Client: My target is the repressor LexA from Verrucomicrobiota, and I have a 63-residue minibinder designed against it.

Target sequence: MRILHFIESYLQRHRRPPTVREIQHGCGFRSPRAVSYQLERLEAMGSISRQKNSRGILLQKQVEEGFPIPFFPAIPAGPPILMQEPDAGSVRLTPESLGIADRSACFAVRVRGSSMVGAGILDGDLALIEKRPFQEGQIVAALIDGECTLKRLVLDPADGFVLRSENPAFADLRPVRDLTIQGVLVAVVRKVI

Starting binder: MEMDSITLADGVATFIGVRPSPDGDDDDNEYLEYSIDATGMTPEDFNEAFKKALALMAEIDAQ

Co-folded model of the target and the binder:
């Protein structure tokens, strides 16, 4: 089996690119280095591109056609990767232009309200969220005390951990009963006209 | 090491840190889990738990 065919098949079955180890086993390579050599050749030919993570392979065909990202009208209450069906289907995007590291961990939500306008995020925007390791200063999709929201994750010198709106009219949120960070905001798509 | 997950649910606060493996294989990632009883936890208690999780992650990075 050719590596490209295996990668394409794997993407269709699993909705994420395979790791080097998965390619090694699926294609019968003796070592991960043999896979990496073939991936380097494919990248040089323009058939794929690679990012620095275990699932960073991008097929050129997907770059040209875009990649379907599940769309939800609101931030999902459960793990987005485990959702069987998105409520409103999917959106197709060109991931190269958006810097998405792992497409299989991405979902899109509609922004509601004005709490993030100071970050240039407006009501009606399409927010692209990636489940990935996160750090202070990033905008996250959070389920906090029964609410689904986009907020900047802040470690305030005085108040400690807070989820902060980018709008002075909104108060900081501090978790009391429930908190789950669903992912990091990686892009916003807005139809201007 | 980066914060992979923060969960407060069912009276438990759980913090998971991750250090991606050098070869990019998710199966070889290094993880830290710190969990604490969150029953009756104030926001200040949560902040102290969060700081503890960061300190444990920093301790692993120093090794």
């Amino acid at each position: 089996m050719r590596i490209l065919h295996f990668i394409e098949s794997y993407l269709q079955r699993h909705r994420r690119p395979p790791t080097v180890r998965e390619i090694q086993h699926g294609c019968g390579f003796r070592s991960p280095r043999a896979v990496s050599y073939q991936l380097e050749r494919l990248e040089a030919m323009g058939s794929i591109s690679r990012q620095k993570n275990s699932r960073g392979i991008l097929l050129q065909k997907q770059v040209e056609e875009g990649f379907p990202i599940p769309f939800f009208p609101a931030i999902p209450a459960g793990p987005p990767i485990l959702m069987q069906e998105p409520d409103a289907g999917s959106v197709r995007l060109t991931p190269e232009s958006l810097g998405i590291a792992d497409r299989s961990a991405c979902f899109a939500v509609r922004v509601r309200g004005s709490s993030m306008v100071g970050a240039g995020i407006l009501d009606g925007d399409l927010a692209l969220i990636e489940k990935r390791p996160f750090q202070e200063g990033q905008i996250v999709a959070a389920l906090i005390d029964g609410e689904c929201t986009l907020k900047r994750l802040v470690l305030d010198p005085a108040d400690g951990f807070v989820l902060r709106s980018e709008n002075p009219a909104f108060a900081d949120l501090r978790p009391v009963r429930d908190l789950t960070i669903q992912g990091v905001l990686v892009a916003v798509v807005r139809k201007v006209i | 090491m980066e914060m992979d997950s923060i969960t407060l649910a069912d009276g438990v606060a759980t913090f998971i840190g991750v250090r991606p493996s050098p070869d990019g294989d998710d199966d070889d990632n290094e993880y830290l889990e710190y969990s604490i009883d969150a029953t009756g936890m104030t926001p200040e208690d949560f902040n102290e738990a969060f700081k503890k999780a960061l300190a444990l992650m920093a301790e692993i990075d120093a090794q």

Where is the site?

Consultant: Mainly on the target's strands and loops around F134, L155, F161 and L179, which face the binder's first strand and its helix. A binder loop also approaches target R21 and S54. All structures and binding effects here are computed, so they may be mistaken.

Client: What does F50→A do in the binder's helix?

Consultant: It is predicted to be beneficial. The phenylalanine rests against target L155 and F161, while alanine touches G160 and F161. Binder M3 and I6 now reach L155, and E2 hydrogen-bonds to target Q135. Removing the ring may let the surfaces settle closer. This mutant becomes the parent sequence.

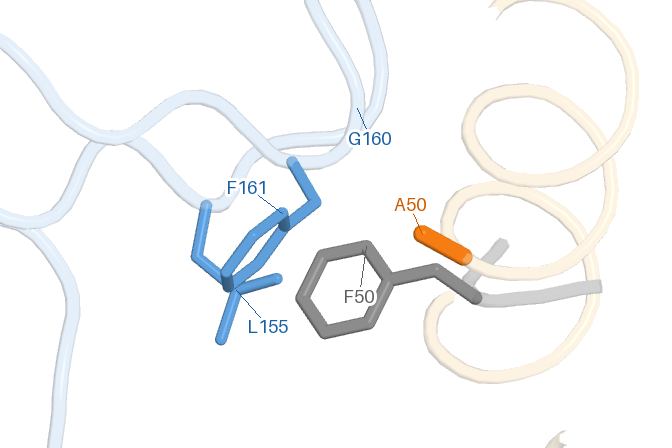
F50→A beside target L155, G160 and F161, with the old side chain gray, the new one orange and target residues blue. The close-ups each come from a single predicted structure, whose polar contacts are dashed; the text counts only contacts that most of the models share.

Client: What about M3→F and A9→K in the first strand, with L54→R in the helix?

Consultant: That mutant is superior by the score. Binder F3 keeps methionine's backbone hydrogen bond to target F134 and its packing against F134 and L155. K9 only grazes target R177 and D178. R54 trades leucine's contacts with target L155, D156 and P157 for a salt bridge to E136. Binder K51 gains a hydrogen bond to the target's P157 backbone and A50 reaches L155, though I6 loses L155 and L179, and E2 its hydrogen bond. The new charge pair may help, but credit cannot be divided. All three substitutions join the parent sequence.

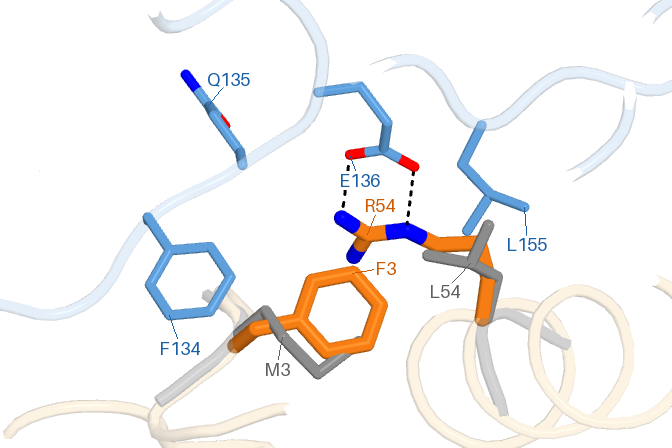
M3→F and L54→R near target F134, Q135, E136 and L155, with the old binder laid onto the new pose.

Client: And E2→L in the first strand?

Consultant: The predicted effect is neutral. Glutamate lies against target P133, and leucine adds F134 and Q135, but the wider contact brings no evident gain. The parent sequence stays.

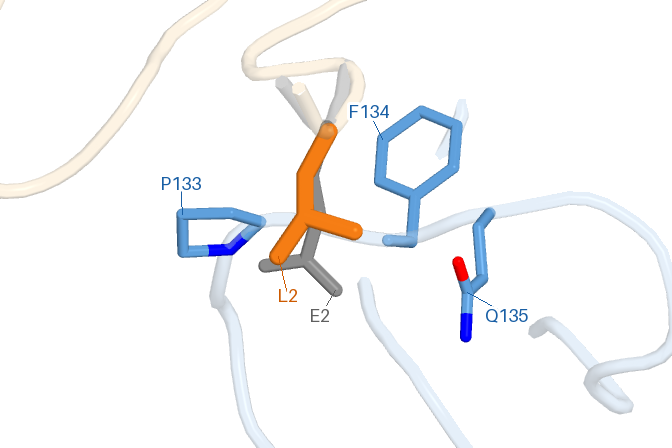
E2→L with target P133, F134 and Q135.

Client: How about D28→I in the loop, with F46→Y and K51→I in the helix?

Consultant: The calculation strongly disfavors them, so they are dropped. I28 loses aspartate's faint contact with target R21. Y46 keeps phenylalanine's target neighbors, F161, P175 and L179. I51 gives up the hydrogen bond to P157, and binder A50 loses target L155. A hydroxyl in the nonpolar patch around position 46 could be costly, but no substitution is isolated.

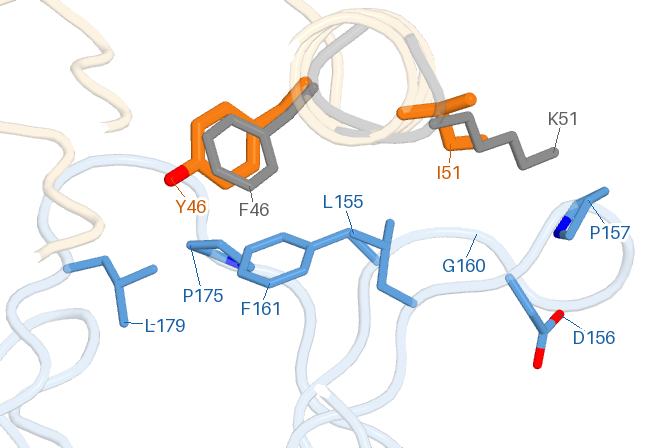
F46→Y and K51→I among target L155, P157, F161, P175 and L179.

Client: What happens with A50→G?

Consultant: The modelled interaction gets much weaker. Alanine nestles against target L155 and F161, whereas glycine just brushes F161. Binder N47 picks up contacts with target D159 and F161, but K51 no longer packs against P157. The methyl group probably fills a small space, and glycine also tends to destabilize helices. Alanine stays.

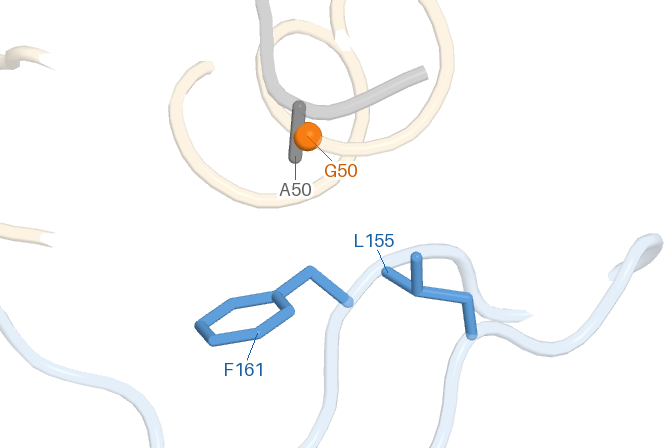
A50→G facing target L155 and F161.

Client: And D28→Y in the loop?

Consultant: The score is essentially unchanged, and the parent sequence stands. Aspartate skims target R21, while tyrosine finds no lasting partner. Binder D25 also loses its salt bridge to R21, which suggests that pair contributes little.

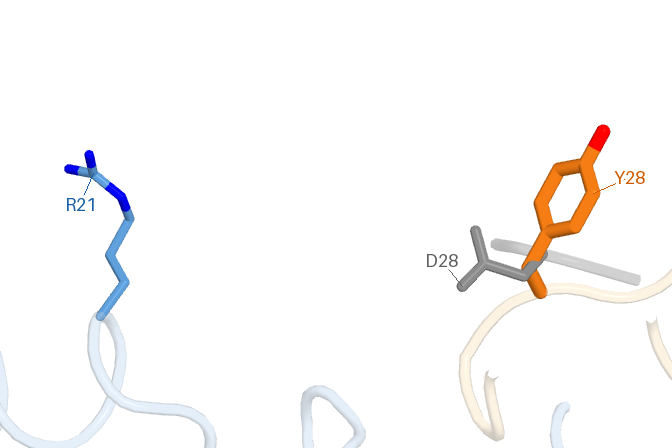
D28→Y near target R21.

Client: What about A50→N?

Consultant: It is predicted to be strongly deleterious and is not kept. No reliable bound arrangement emerges, so new contacts cannot be described. A polar amide plausibly suits target L155 and F161 poorly. With phenylalanine and glycine also inferior by the score, this position seems to need something small and nonpolar.

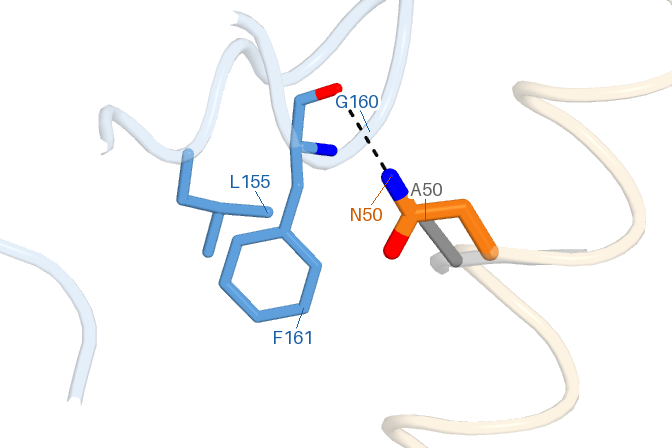
A50→N with target L155, G160 and F161.

Client: Suppose I combine D4→L and K9→E in the first strand with D27→E in the loop?

Consultant: The predicted effect is strongly negative, so the parent sequence remains. The binder shifts, and position 4 moves from grazing target P133 and F134 to grazing I181 and Q182. E9 loses lysine's light contact with target R177 and D178, and binder D25 loses R21. Position 27 has no stable partner either way. Repulsion between E9 and D178 is conceivable, but these marginal contacts do not identify a cause.

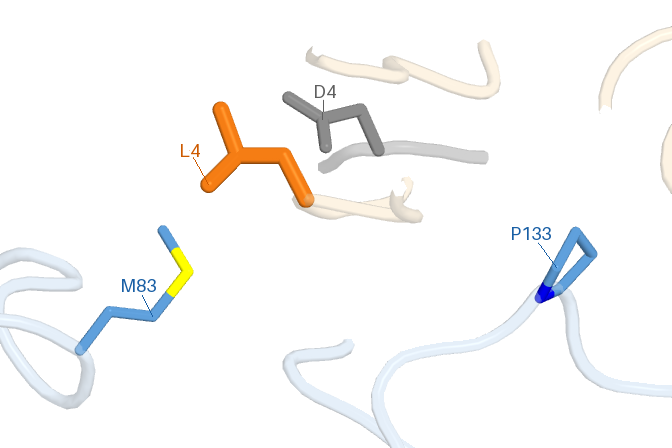
D4→L with target M83 and P133.

Client: Does I36→V, in the third strand, matter?

Consultant: It is predicted to be neutral. Neither side chain engages the target consistently, and both are branched residues suited to a strand. Isoleucine is retained.

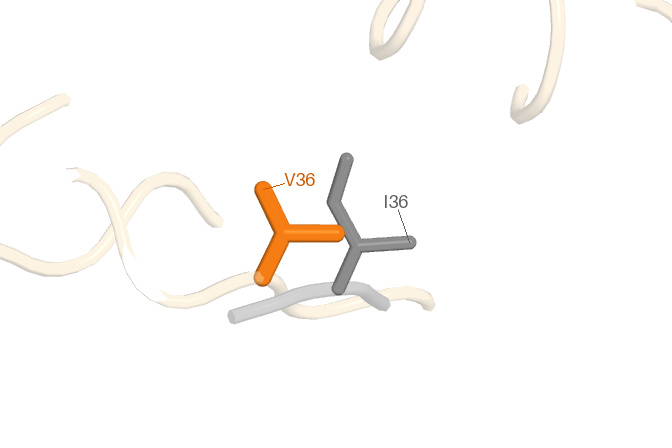
I36→V, with no target residue near enough to draw.

Client: What of G24→A in the loop, with N47→T and K51→E in the helix?

Consultant: This mutant is far inferior by the score and is set aside, with no trustworthy placement on the target. In the parent sequence, G24 only brushes target S54, but N47 lies against G160 and hydrogen-bonds to the F161 backbone, while K51 bonds to that of P157. Threonine may not reach as asparagine does, and glutamate brings negative charge near target D156 and D159. Either could contribute.

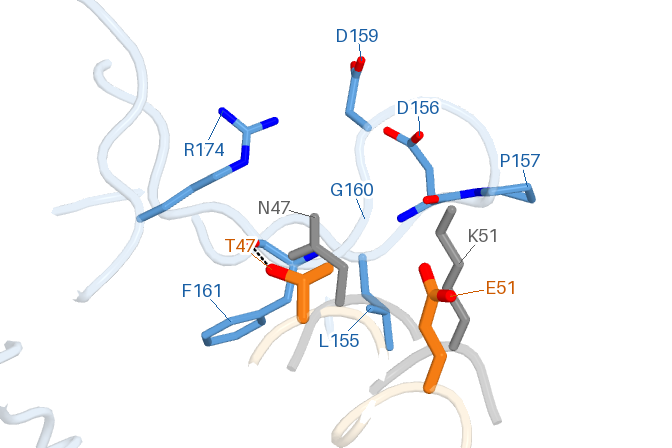
N47→T and K51→E near target D156, P157, D159, G160 and F161.

Client: And F3→Y and D4→E in the first strand, with K51→V in the helix?

Consultant: The calculation neither favors nor disfavors them, and none is adopted. Y3 keeps its hold on target F134, swaps L155 for Q135 and E136, and hydrogen-bonds to E136. E4, like aspartate, skims target P133 and F134. V51 loses the P157 bond and only grazes L155. Gains and losses may cancel, or lysine's bond may be dispensable.

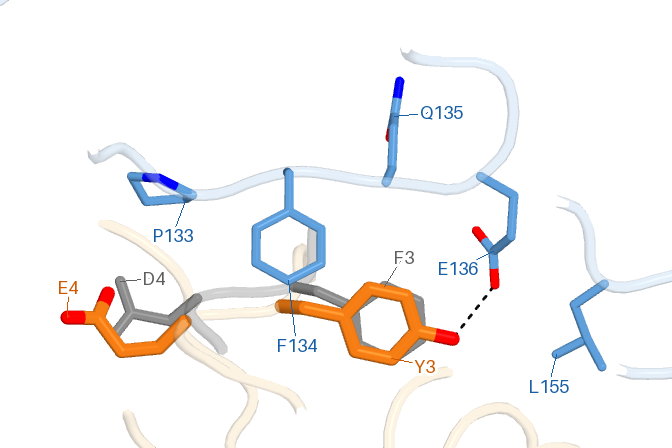
F3→Y and D4→E beside target P133, F134, Q135, E136 and L155.

Client: What does D26→G do in the loop?

Consultant: The modelled interaction holds steady. Both residues make only glancing contact with target S54, so the carboxylate appears to add little. The parent sequence is unchanged.

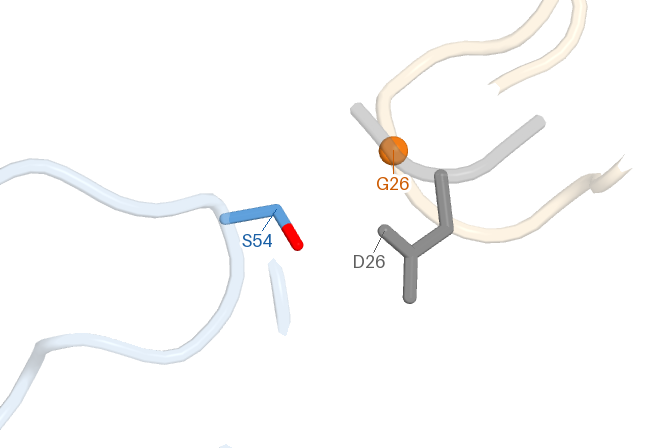
D26→G near target S54.

Client: And G24→H nearby?

Consultant: Its predicted effect is negligible, so glycine stays. The faint contact with target S54 disappears, as does binder D25's salt bridge to R21, again without apparent cost.

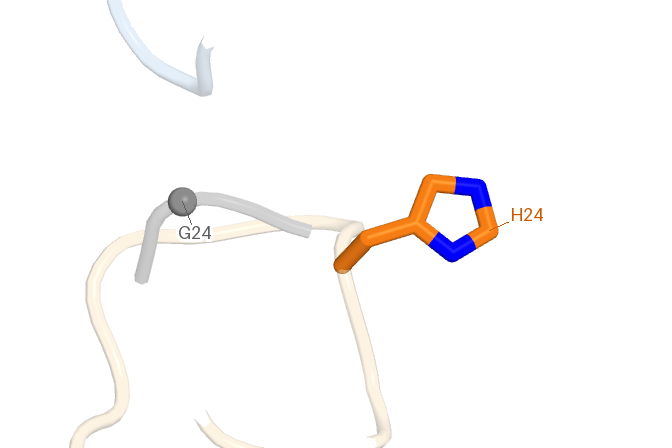
G24→H with the old binder laid onto the new pose and no target residue near enough to draw.

Client: How does D26→T fare?

Consultant: It is level with the parent sequence by the score and is not carried forward. Threonine loses even aspartate's slight touch on target S54, consistent with a peripheral loop.

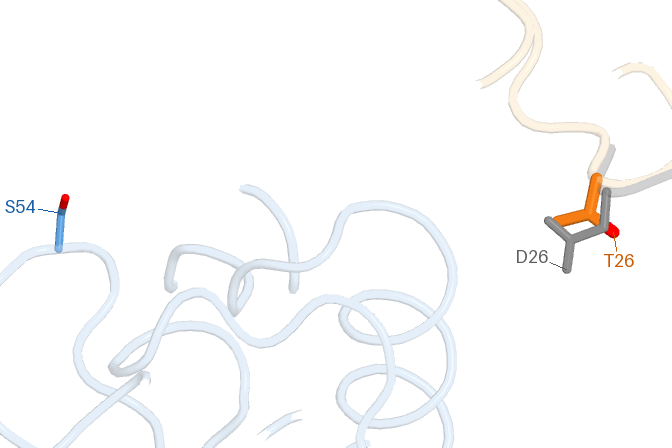
D26→T with target S54.

Client: What about D4→G in the first strand?

Consultant: That is predicted to be neutral, and aspartate stays. It grazes target P133 and F134, and glycine only F134, so this side chain seems to do little at the interface.

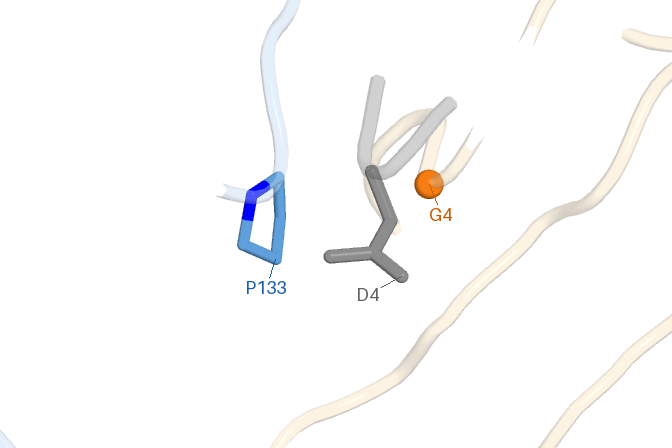
D4→G beside target P133.

Client: And G24→A and D26→Q in the loop, with F46→I in the helix?

Consultant: The modelled interaction gets weaker, and the parent sequence is kept. Both loop positions lose their light contact with target S54. I46 retains target F161 but exchanges P175 and L179 for V176. Binder I6 gains target L153 and a backbone bond to I181, and P43 reaches V176, while L8 loses D178 and K51 loses P157. Since both loop positions tolerate other substitutions, losing the ring at 46 is the likeliest cause, though it is not isolated.

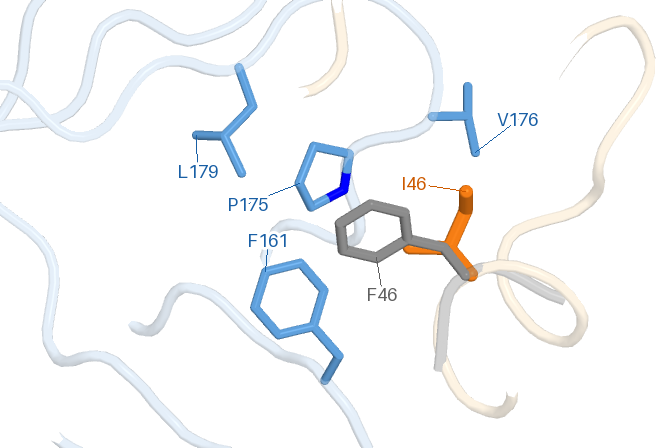
F46→I among target F161, P175, V176 and L179.

Client: Which design is best overall?

Consultant: The one carrying M3→F, A9→K, F50→A and L54→R. It is far superior to the start by the score, and its interface is predicted with confidence.

Final binder: MEFDSITLKDGVATFIGVRPSPDGDDDDNEYLEYSIDATGMTPEDFNEAAKKARALMAEIDAQ

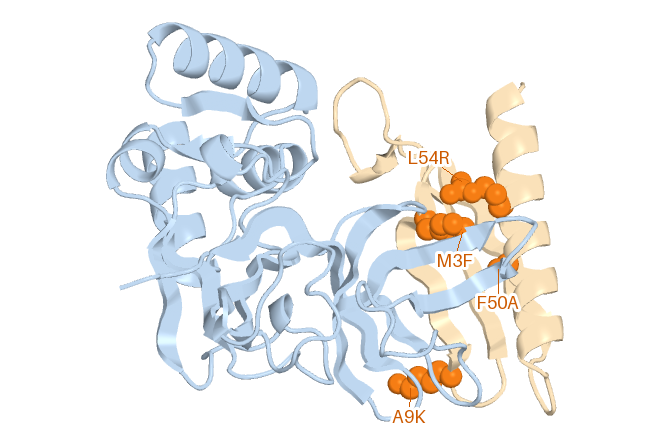
The whole final complex, with the target pale blue, the binder pale orange and side chains that differ from the start as orange spheres.

Client: So what does this target want from a binder?

Consultant: The predictions favor a nonpolar face over target F134, L155, F161, P175 and L179, supplied by binder F3, I6, L8, F46 and A50. Backbone hydrogen bonds anchor binder positions 3 and 8 to target F134 and L179. The clearest preference is alanine at 50, over glycine, asparagine or phenylalanine.

Less certainly, they favor an aromatic residue at 3, phenylalanine at 46, asparagine at 47 bonding to the target backbone, and arginine at 54 opposite target E136. Acidic residues at 9 and 51 are worth avoiding, though that evidence comes only from combined substitutions. Single substitutions at binder positions 2, 4, 24, 26, 28 and 36 make little predicted difference.